Mutating a minibinder against a DUF1653 domain-containing protein

The target is a DUF1653 domain-containing protein from the unclassified Parcubacteria group.

Target sequence: MDPARVRPGVYRHYKGSDYLVFGSALDANTGEEMLFYRSYLGGGGCIWVRPRKEFFEEIEKEGYKGPRFRPVRQF

Starting binder: MSLSLSEEIHEAFLRIATKQANGKKPTKKEVRELERLMNLDEDGSMSASFNSSTKTLRIVLRDKNGDPVLTADIDVPVKEDDDQ

Predicted structure:
């Protein structure tokens, strides 16, 4: 029963930036599945956490329609 | 053979996490090395839990038997919707 069912890999944010996804983690308080990731080769030095649901959510923003992140290369 | 795969992943991850804790950015080489090591880790020796009350990510690295080898806690900043 491993909550890390998201495949680690490189994912592309809808704005074009790439991120290295390490895996997922359950929120100890809510049980929500969160992804933890960071900027792949660009700016930003922080590890970020975002709900898995939001990470893969279909969005319509700034002329884009599609998933917030899409896989580029999976491990 | 100097280090096991799980030990190599641990060292690569901690180097990045330690820089983050000190307000520094990892190099592209460091990020690529972690990516390479994770690509080799088909069993998924790194796992994590998140505590939304403390905004802390707990990383656990395990050996081939599933035993924890190391635990690290990382503060995670509040996420924005933009470039995150």
């Amino acid at each position: 029963m491993d909550p890390a069912r998201v495949r680690p890999g490189v994912y592309r944010h809808y704005k074009g930036s790439d991120y290295l996804v390490f895996g997922s983690a359950l929120d100890a308080n809510t049980g929500e599945e969160m992804l933890f990731y960071r900027s792949y080769l660009g700016g930003g030095g922080c590890i970020w956490v975002r709900p898995r649901k939001e990470f893969f959510e279909e969005i319509e923003k700034e002329g884009y329609k599609g998933p917030r992140f899409r896989p580029v290369r999976q491990f | 053979m100097s280090l096991s795969l799980s030990e190599e992943i641990h060292e690569a991850f901690l180097r990045i996490a330690t820089k983050q804790a000190n307000g520094k950015k990892p190099t592209k080489k460091e990020v690529r090395e972690l990516e390479r090591l994770m690509n080799l880790d088909e069993d998924g020796s790194m796992s994590a839990s998140f505590n939304s009350s403390t905004k802390t990510l707990r990383i656990v690295l395990r050996d081939k038997n599933g035993d924890p080898v190391l635990t690290a806690d990382i503060d995670v900043p509040v996420k924005e919707d933009d470039d995150q």

All structures and effects on binding described here are computed predictions, not laboratory measurements.

1. Q: In the starting binder, our first template, Glu35 in helix 2 hydrogen-bonds to target Tyr40, rests against it and Phe75, and forms a salt bridge with Arg73. How does Glu35Ser affect binding strength? A: Predicted strength decreases, so the template stays. The variant cannot be placed reliably; serine is probably too short to reach these partners and lacks the charge to pair with arginine.

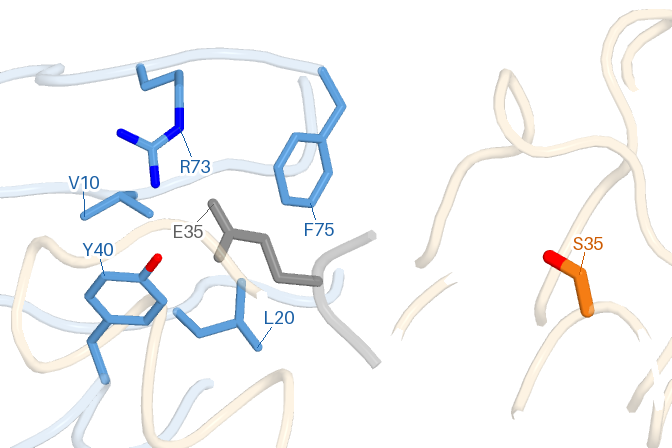
Glu35Ser, overlaid on the earlier pose, with the old side chain gray, the new one orange, and target residues including Tyr40, Arg73 and Phe75 blue. Dashes in these pictures mark polar contacts in a single prediction; a bond that most other predictions lack is treated as absent in the text.

2. Q: Binder loop residue Glu80 has no stable target contact. Would Glu80Tyr leave binding unaffected? A: Yes, predicted binding is essentially unaffected, and Glu80 stays. Tyrosine lies against target Pro51 and Glu54, while binder Val31 loses target Tyr40, perhaps offsetting any gain.

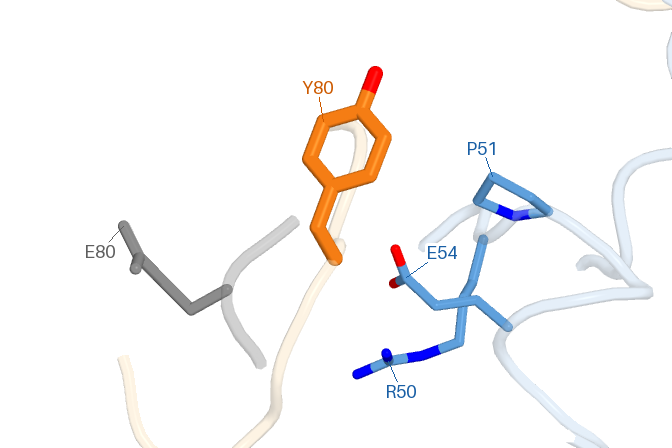
Glu80Tyr near target Arg50, Pro51 and Glu54, with the old binder overlaid on the new pose.

3. Q: The backbone of binder loop residue Asp83 hydrogen-bonds to target Tyr19. Does Asp83Glu make the binder less effective? A: No, it is modelled as equally effective, and the template stands. The backbone bond moves to target Lys15, suggesting an adaptable tail.

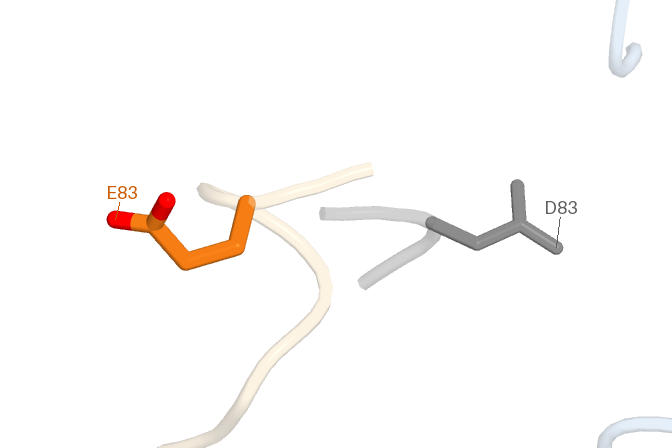
Asp83Glu, with the old binder overlaid on the new pose and no target residue close enough to draw.

4. Q: Binder Met46, in the loop before strand 1, touches target Phe36. Is Met46Pro an improvement? A: Yes, a large predicted improvement, and it becomes the template. Proline contacts target Phe22 as well as Phe36, and its ring may stiffen the loop against this aromatic patch. Binder Gln20 also trades its hydrogen bond to the target's Ile47 backbone for bonds to Arg38 and the Gly45 backbone, while binder Val31 and Ile59 lose hydrophobic contacts.

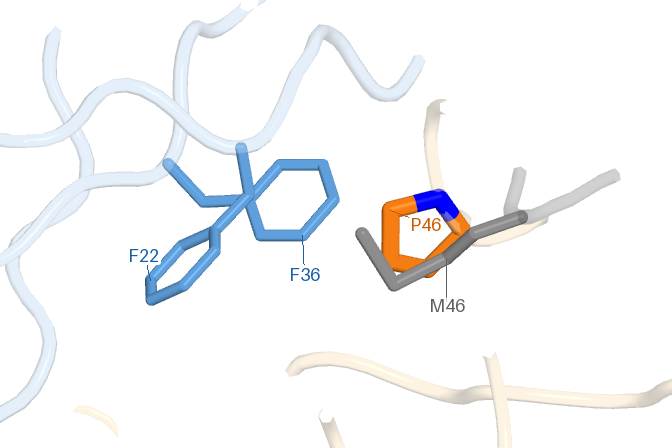
Met46Pro beside target Phe22 and Phe36.

5. Q: Binder loop residue Lys79 leans on target Trp48. What does Lys79Glu do to binding strength? A: Computed strength is about the same, so the mutation is set aside. Glutamate only grazes Trp48, and binder Asp83 loses its hydrogen bond to target Tyr14. Charge seems to matter little here.

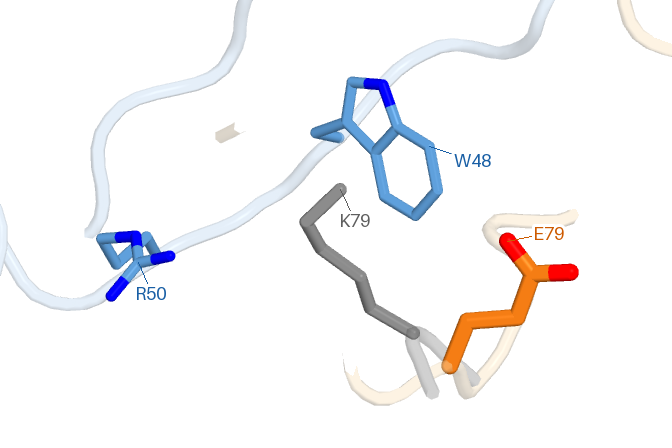
Lys79Glu beside target Trp48 and Arg50.

6. Q: Is it true that Lys79Ile, replacing the same lysine against target Trp48, leaves binding unaffected? A: Yes, the prediction hardly moves, and the template stays. Isoleucine meets target Arg50 instead. Binder Gln84 takes up contact with target Trp48, and binder Asp83 again loses target Tyr14, apparently an even exchange overall.

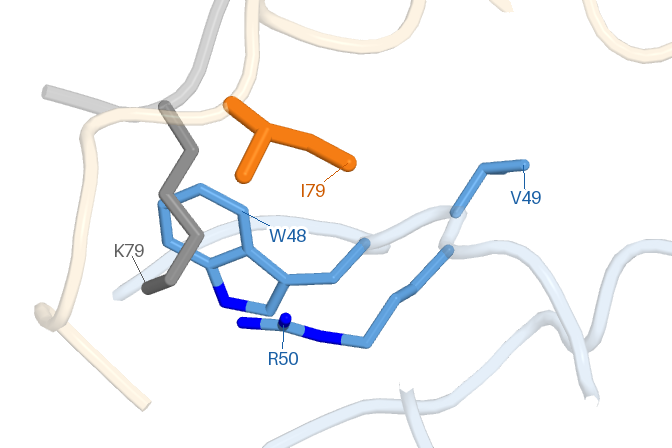
Lys79Ile with target Trp48, Val49 and Arg50.

7. Q: Does Lys79Gly, removing the side chain that touches target Trp48, render the binder less effective? A: No, it is predicted to be more effective and becomes the template. Binder Gly79 and Pro77 now form backbone-to-backbone hydrogen bonds with target Val49, and binder Asp81 bonds to target His13, although the bond to target Tyr14 is again lost. Glycine probably permits a close backbone approach that lysine, glutamate and isoleucine hinder.

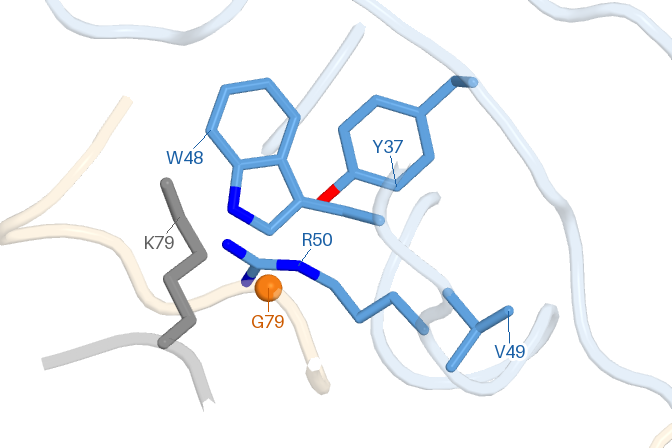
Lys79Gly with target Tyr37, Trp48, Val49 and Arg50, the old binder overlaid on the new pose.

8. Q: Binder Gln20 in helix 1 touches target Arg38 and Cys46 and hydrogen-bonds to Arg38 and the Gly45 backbone. Does Gln20Glu improve binding? A: No, modelled binding is neither better nor worse, and Gln20 remains. Glutamate forms a salt bridge with Arg38 but loses the bond to Gly45, changes that may cancel.

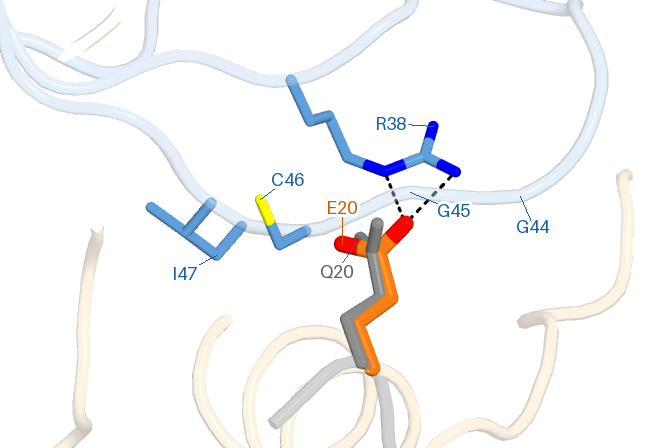
Gln20Glu near target Arg38, Gly45 and Cys46.

9. Q: Binder Phe13 in helix 1 nestles against target Phe22, Phe36 and Ile47. In the binder's loops, Pro26 brushes target Arg38, and Ser52 hydrogen-bonds to target Asp27 and Asn29. What is the combined impact of Phe13Lys, Pro26Gly and Ser52Val? A: Predicted binding strength falls sharply, and none is kept. No reliable binding arrangement emerges. A charge in a hydrophobic patch, a looser loop and a missing hydroxyl could each contribute.

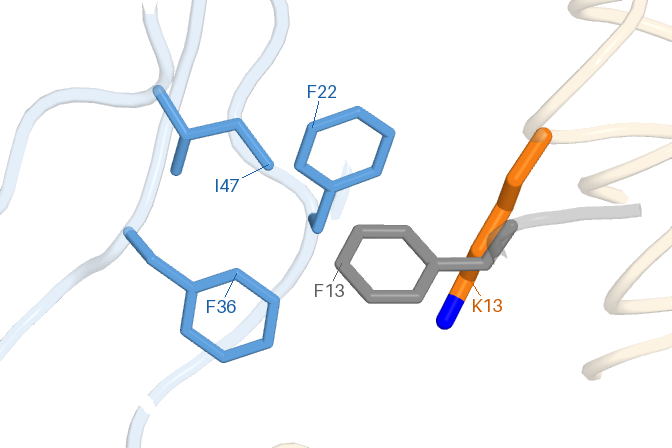
Phe13Lys with target Phe22, Phe36 and Ile47.

10. Q: Binder Met38 in helix 2 contacts target Pro8, Phe22 and Phe75. Binder Phe50 in strand 1 pairs its backbone with target Leu26 and Ala28 and touches Asp27, Met34 and Val49. Binder loop residue Asp82 grazes target Lys15. Would Met38Phe, Phe50Tyr and Asp82Tyr leave binding unaffected? A: No, computed binding drops steeply, and the template stays. Phe38 retains only target Phe22, Tyr50 adds target Phe36, and Tyr82 engages target His13, Lys15 and Ser17. The binder shifts, its Phe13 losing target Phe36 and Ile47 and its Gln20 the bond to target Arg38. Added bulk may spoil the fit, but no single mutation can be blamed.

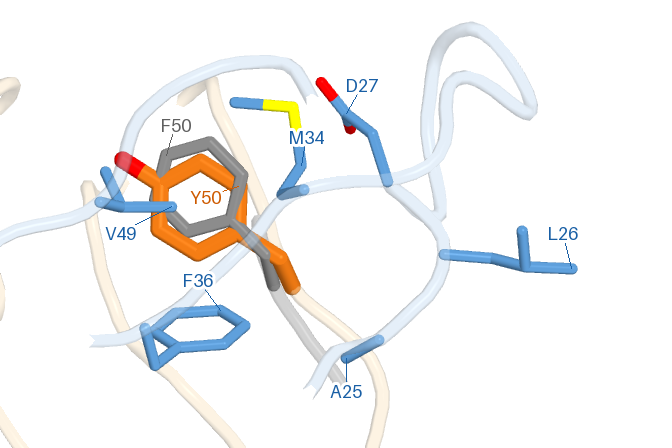
Phe50Tyr among target Leu26, Asp27, Met34, Phe36 and Val49.

11. Q: Binder loop residue Asp43 forms a salt bridge with target Arg5. Does Asp43Arg make the binder less effective? A: Yes, it is predicted to be less effective, so Asp43 stays. The new arginine finds no lasting partner, and binder Gln20 loses its bond to target Gly45. Replacing an attractive charge with a repulsive one is the likely cost.

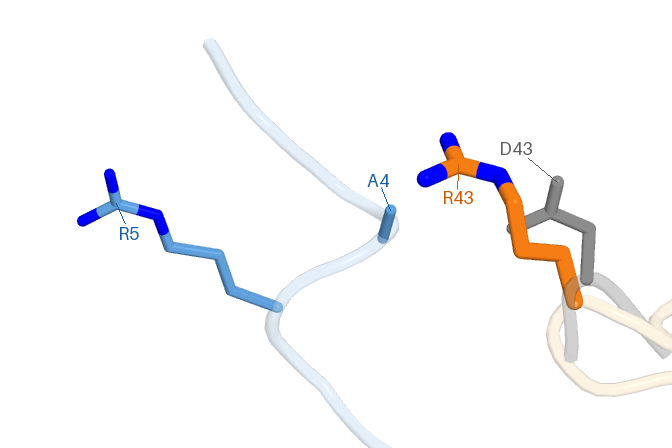
Asp43Arg near target Ala4 and Arg5.

12. Q: Neighboring binder Glu42 only skims target Arg5. Does Glu42Tyr represent an improvement? A: No, a predicted regression, and it is dropped. Tyrosine's backbone bonds to Arg5, while binder Gln20 loses its packing against target Arg38 and its bond to Gly45. The local contacts do not explain the decline, though losing negative charge near Arg5 may matter.

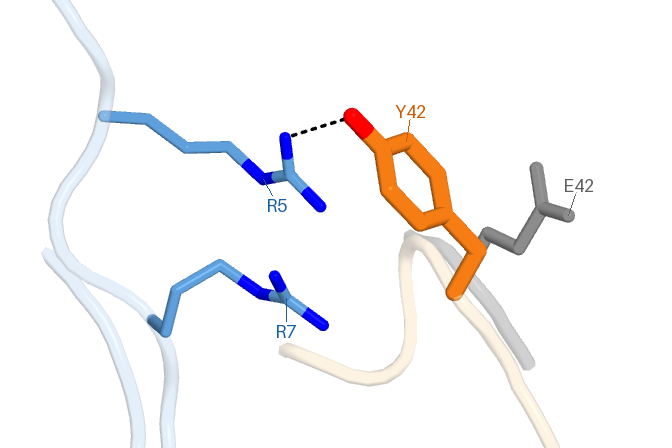
Glu42Tyr near target Arg5 and Arg7.

13. Q: Binder loop residue Lys25 rests on target Gly43. How does Lys25Glu affect binding strength? A: Modelled strength is essentially unaffected, and Lys25 remains. Glutamate keeps that contact and adds a salt bridge to target Arg38 and a hydrogen bond to the Gly44 backbone. These may only repay the cost of displacing water.

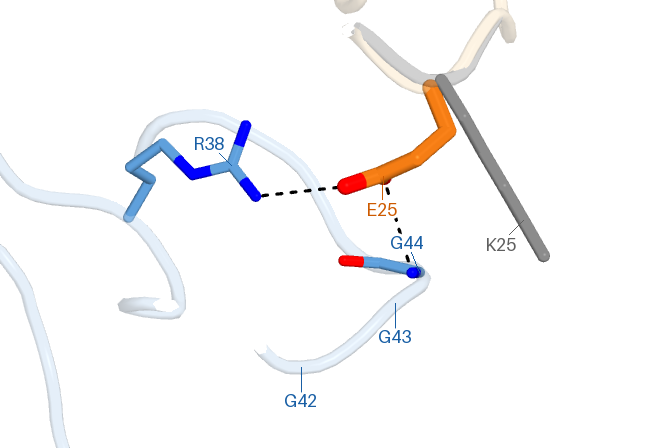
Lys25Glu with target Arg38, Gly43 and Gly44.

14. Q: Binder Ser52 hydrogen-bonds to target Asp27 and Asn29. Is it true that Ser52Glu leaves binding unaffected? A: No, binding is expected to drop, so serine stays. Those bonds vanish, as does the one from binder Asn51 to target Asn29. Glutamate sits near the like charge of Asp27, and repulsion probably disrupts the network.

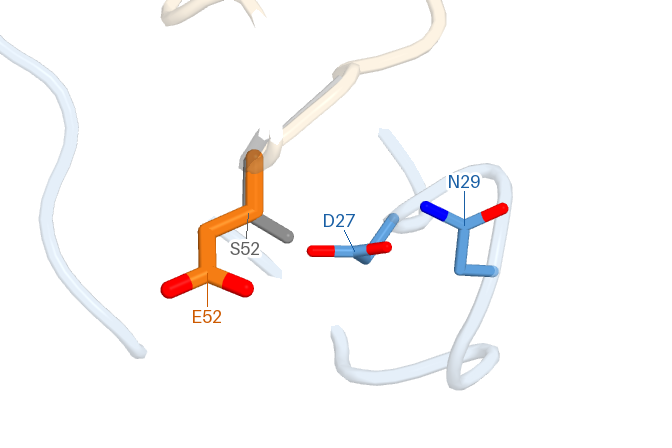
Ser52Glu beside target Asp27 and Asn29.

15. Q: Binder Ile16 in helix 1 lightly touches target Arg38, binder Glu42 skims target Arg5, and binder Phe50 lies along target Leu26 to Ala28, Met34 and Val49. Do Ile16Phe, Glu42Gln and Phe50Met render the binder less effective? A: Yes, far less effective in the prediction, and all are discarded. The variant has no dependable pose. Crowding, lost charge and lost aromatic packing are possible causes that this step cannot separate.

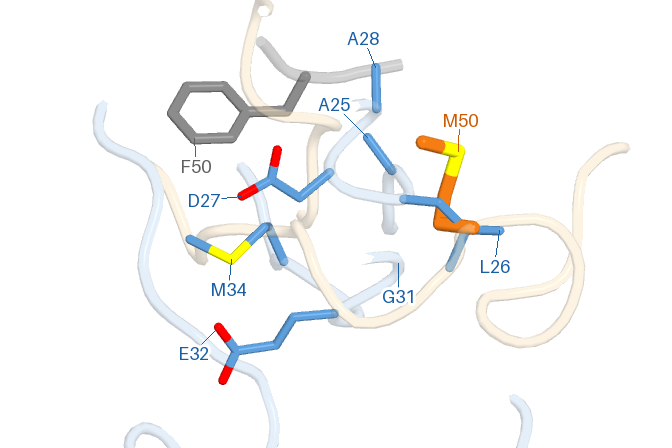
Phe50Met, overlaid on the earlier pose, near target Leu26, Asp27, Ala28 and Met34.

16. Q: In the binder's loops, Ser47 has no stable target contact, Ser53 hydrogen-bonds to target Asn29, and Pro77 touches target Cys46 and Trp48 while pairing with the Val49 backbone. Do Ser47Thr, Ser53Lys and Pro77Lys together improve binding? A: Yes, a predicted improvement, and all enter the template. Thr47 still has no steady partner, and Lys53 rests against Asn29 without the hydrogen bond. Lys77 keeps proline's contacts and adds backbone pairing with target Ile47, plausibly through the amide hydrogen that proline lacks. Binder Ala17 replaces Phe13 against target Ile47, and binder Asp83 reaches target Trp48. The credit belongs to the set.

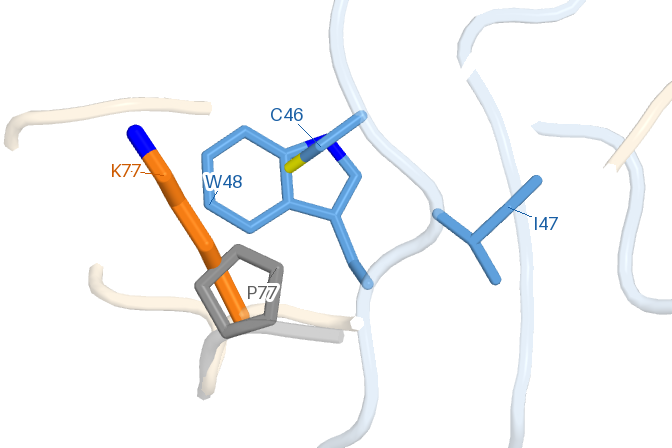
Pro77Lys beside target Cys46, Ile47 and Trp48.

17. Q: Binder Glu80 now grazes target Arg50. What is the impact of Glu80Ser? A: Computed binding strength is about the same, and the template stands. Serine's backbone bonds to Arg50, and that of binder Gln84 to target Tyr19. As with tyrosine earlier, the side chain here seems to matter little.

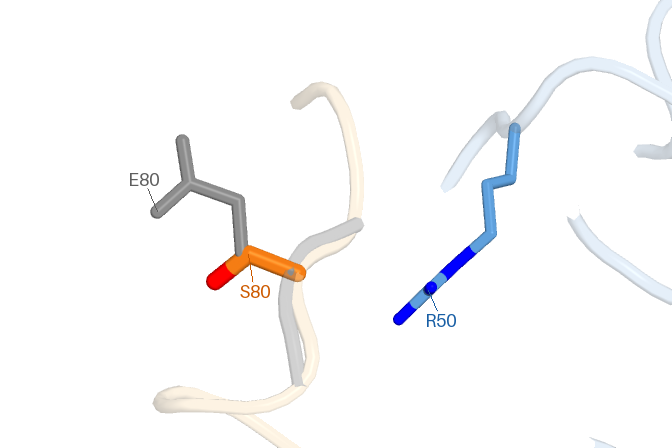
Glu80Ser beside target Arg50.

The best design is the template from step 16, carrying Met46Pro, Ser47Thr, Ser53Lys, Pro77Lys and Lys79Gly. It is predicted to bind far better than the starting binder, with a confidently modelled interface.

Final binder: MSLSLSEEIHEAFLRIATKQANGKKPTKKEVRELERLMNLDEDGSPTASFNSKTKTLRIVLRDKNGDPVLTADIDVKVGEDDDQ

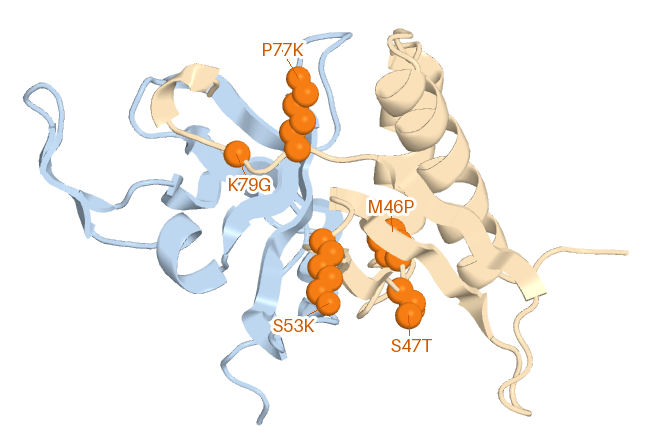
The final complex, with the target pale blue, the binder pale orange and side chains that differ from the start as orange spheres.

The predictions favor a binder that covers target Phe22 and Phe36 with nonpolar side chains, here Phe13, Leu34, Met38, Ala48, Leu57 and especially Pro46. They also favor backbone pairing: binder Phe50 with target Leu26 and Ala28, and binder positions 77 and 79 with target Ile47 and Val49, helped by glycine at 79 and possibly a non-proline residue at 77.

Around this core, they favor binder Glu35 facing target Tyr40 and Arg73, acidic residues at binder positions 42 and 43 near target Arg5, and a small hydrogen-bonding serine at 52 beside target Asp27 and Asn29. They argue against removing those acids, placing negative charge at 52, or making the combined mutations that include binder Phe13, Met38 or Phe50. Extra contacts from binder positions 25 and 80 bring no predicted gain.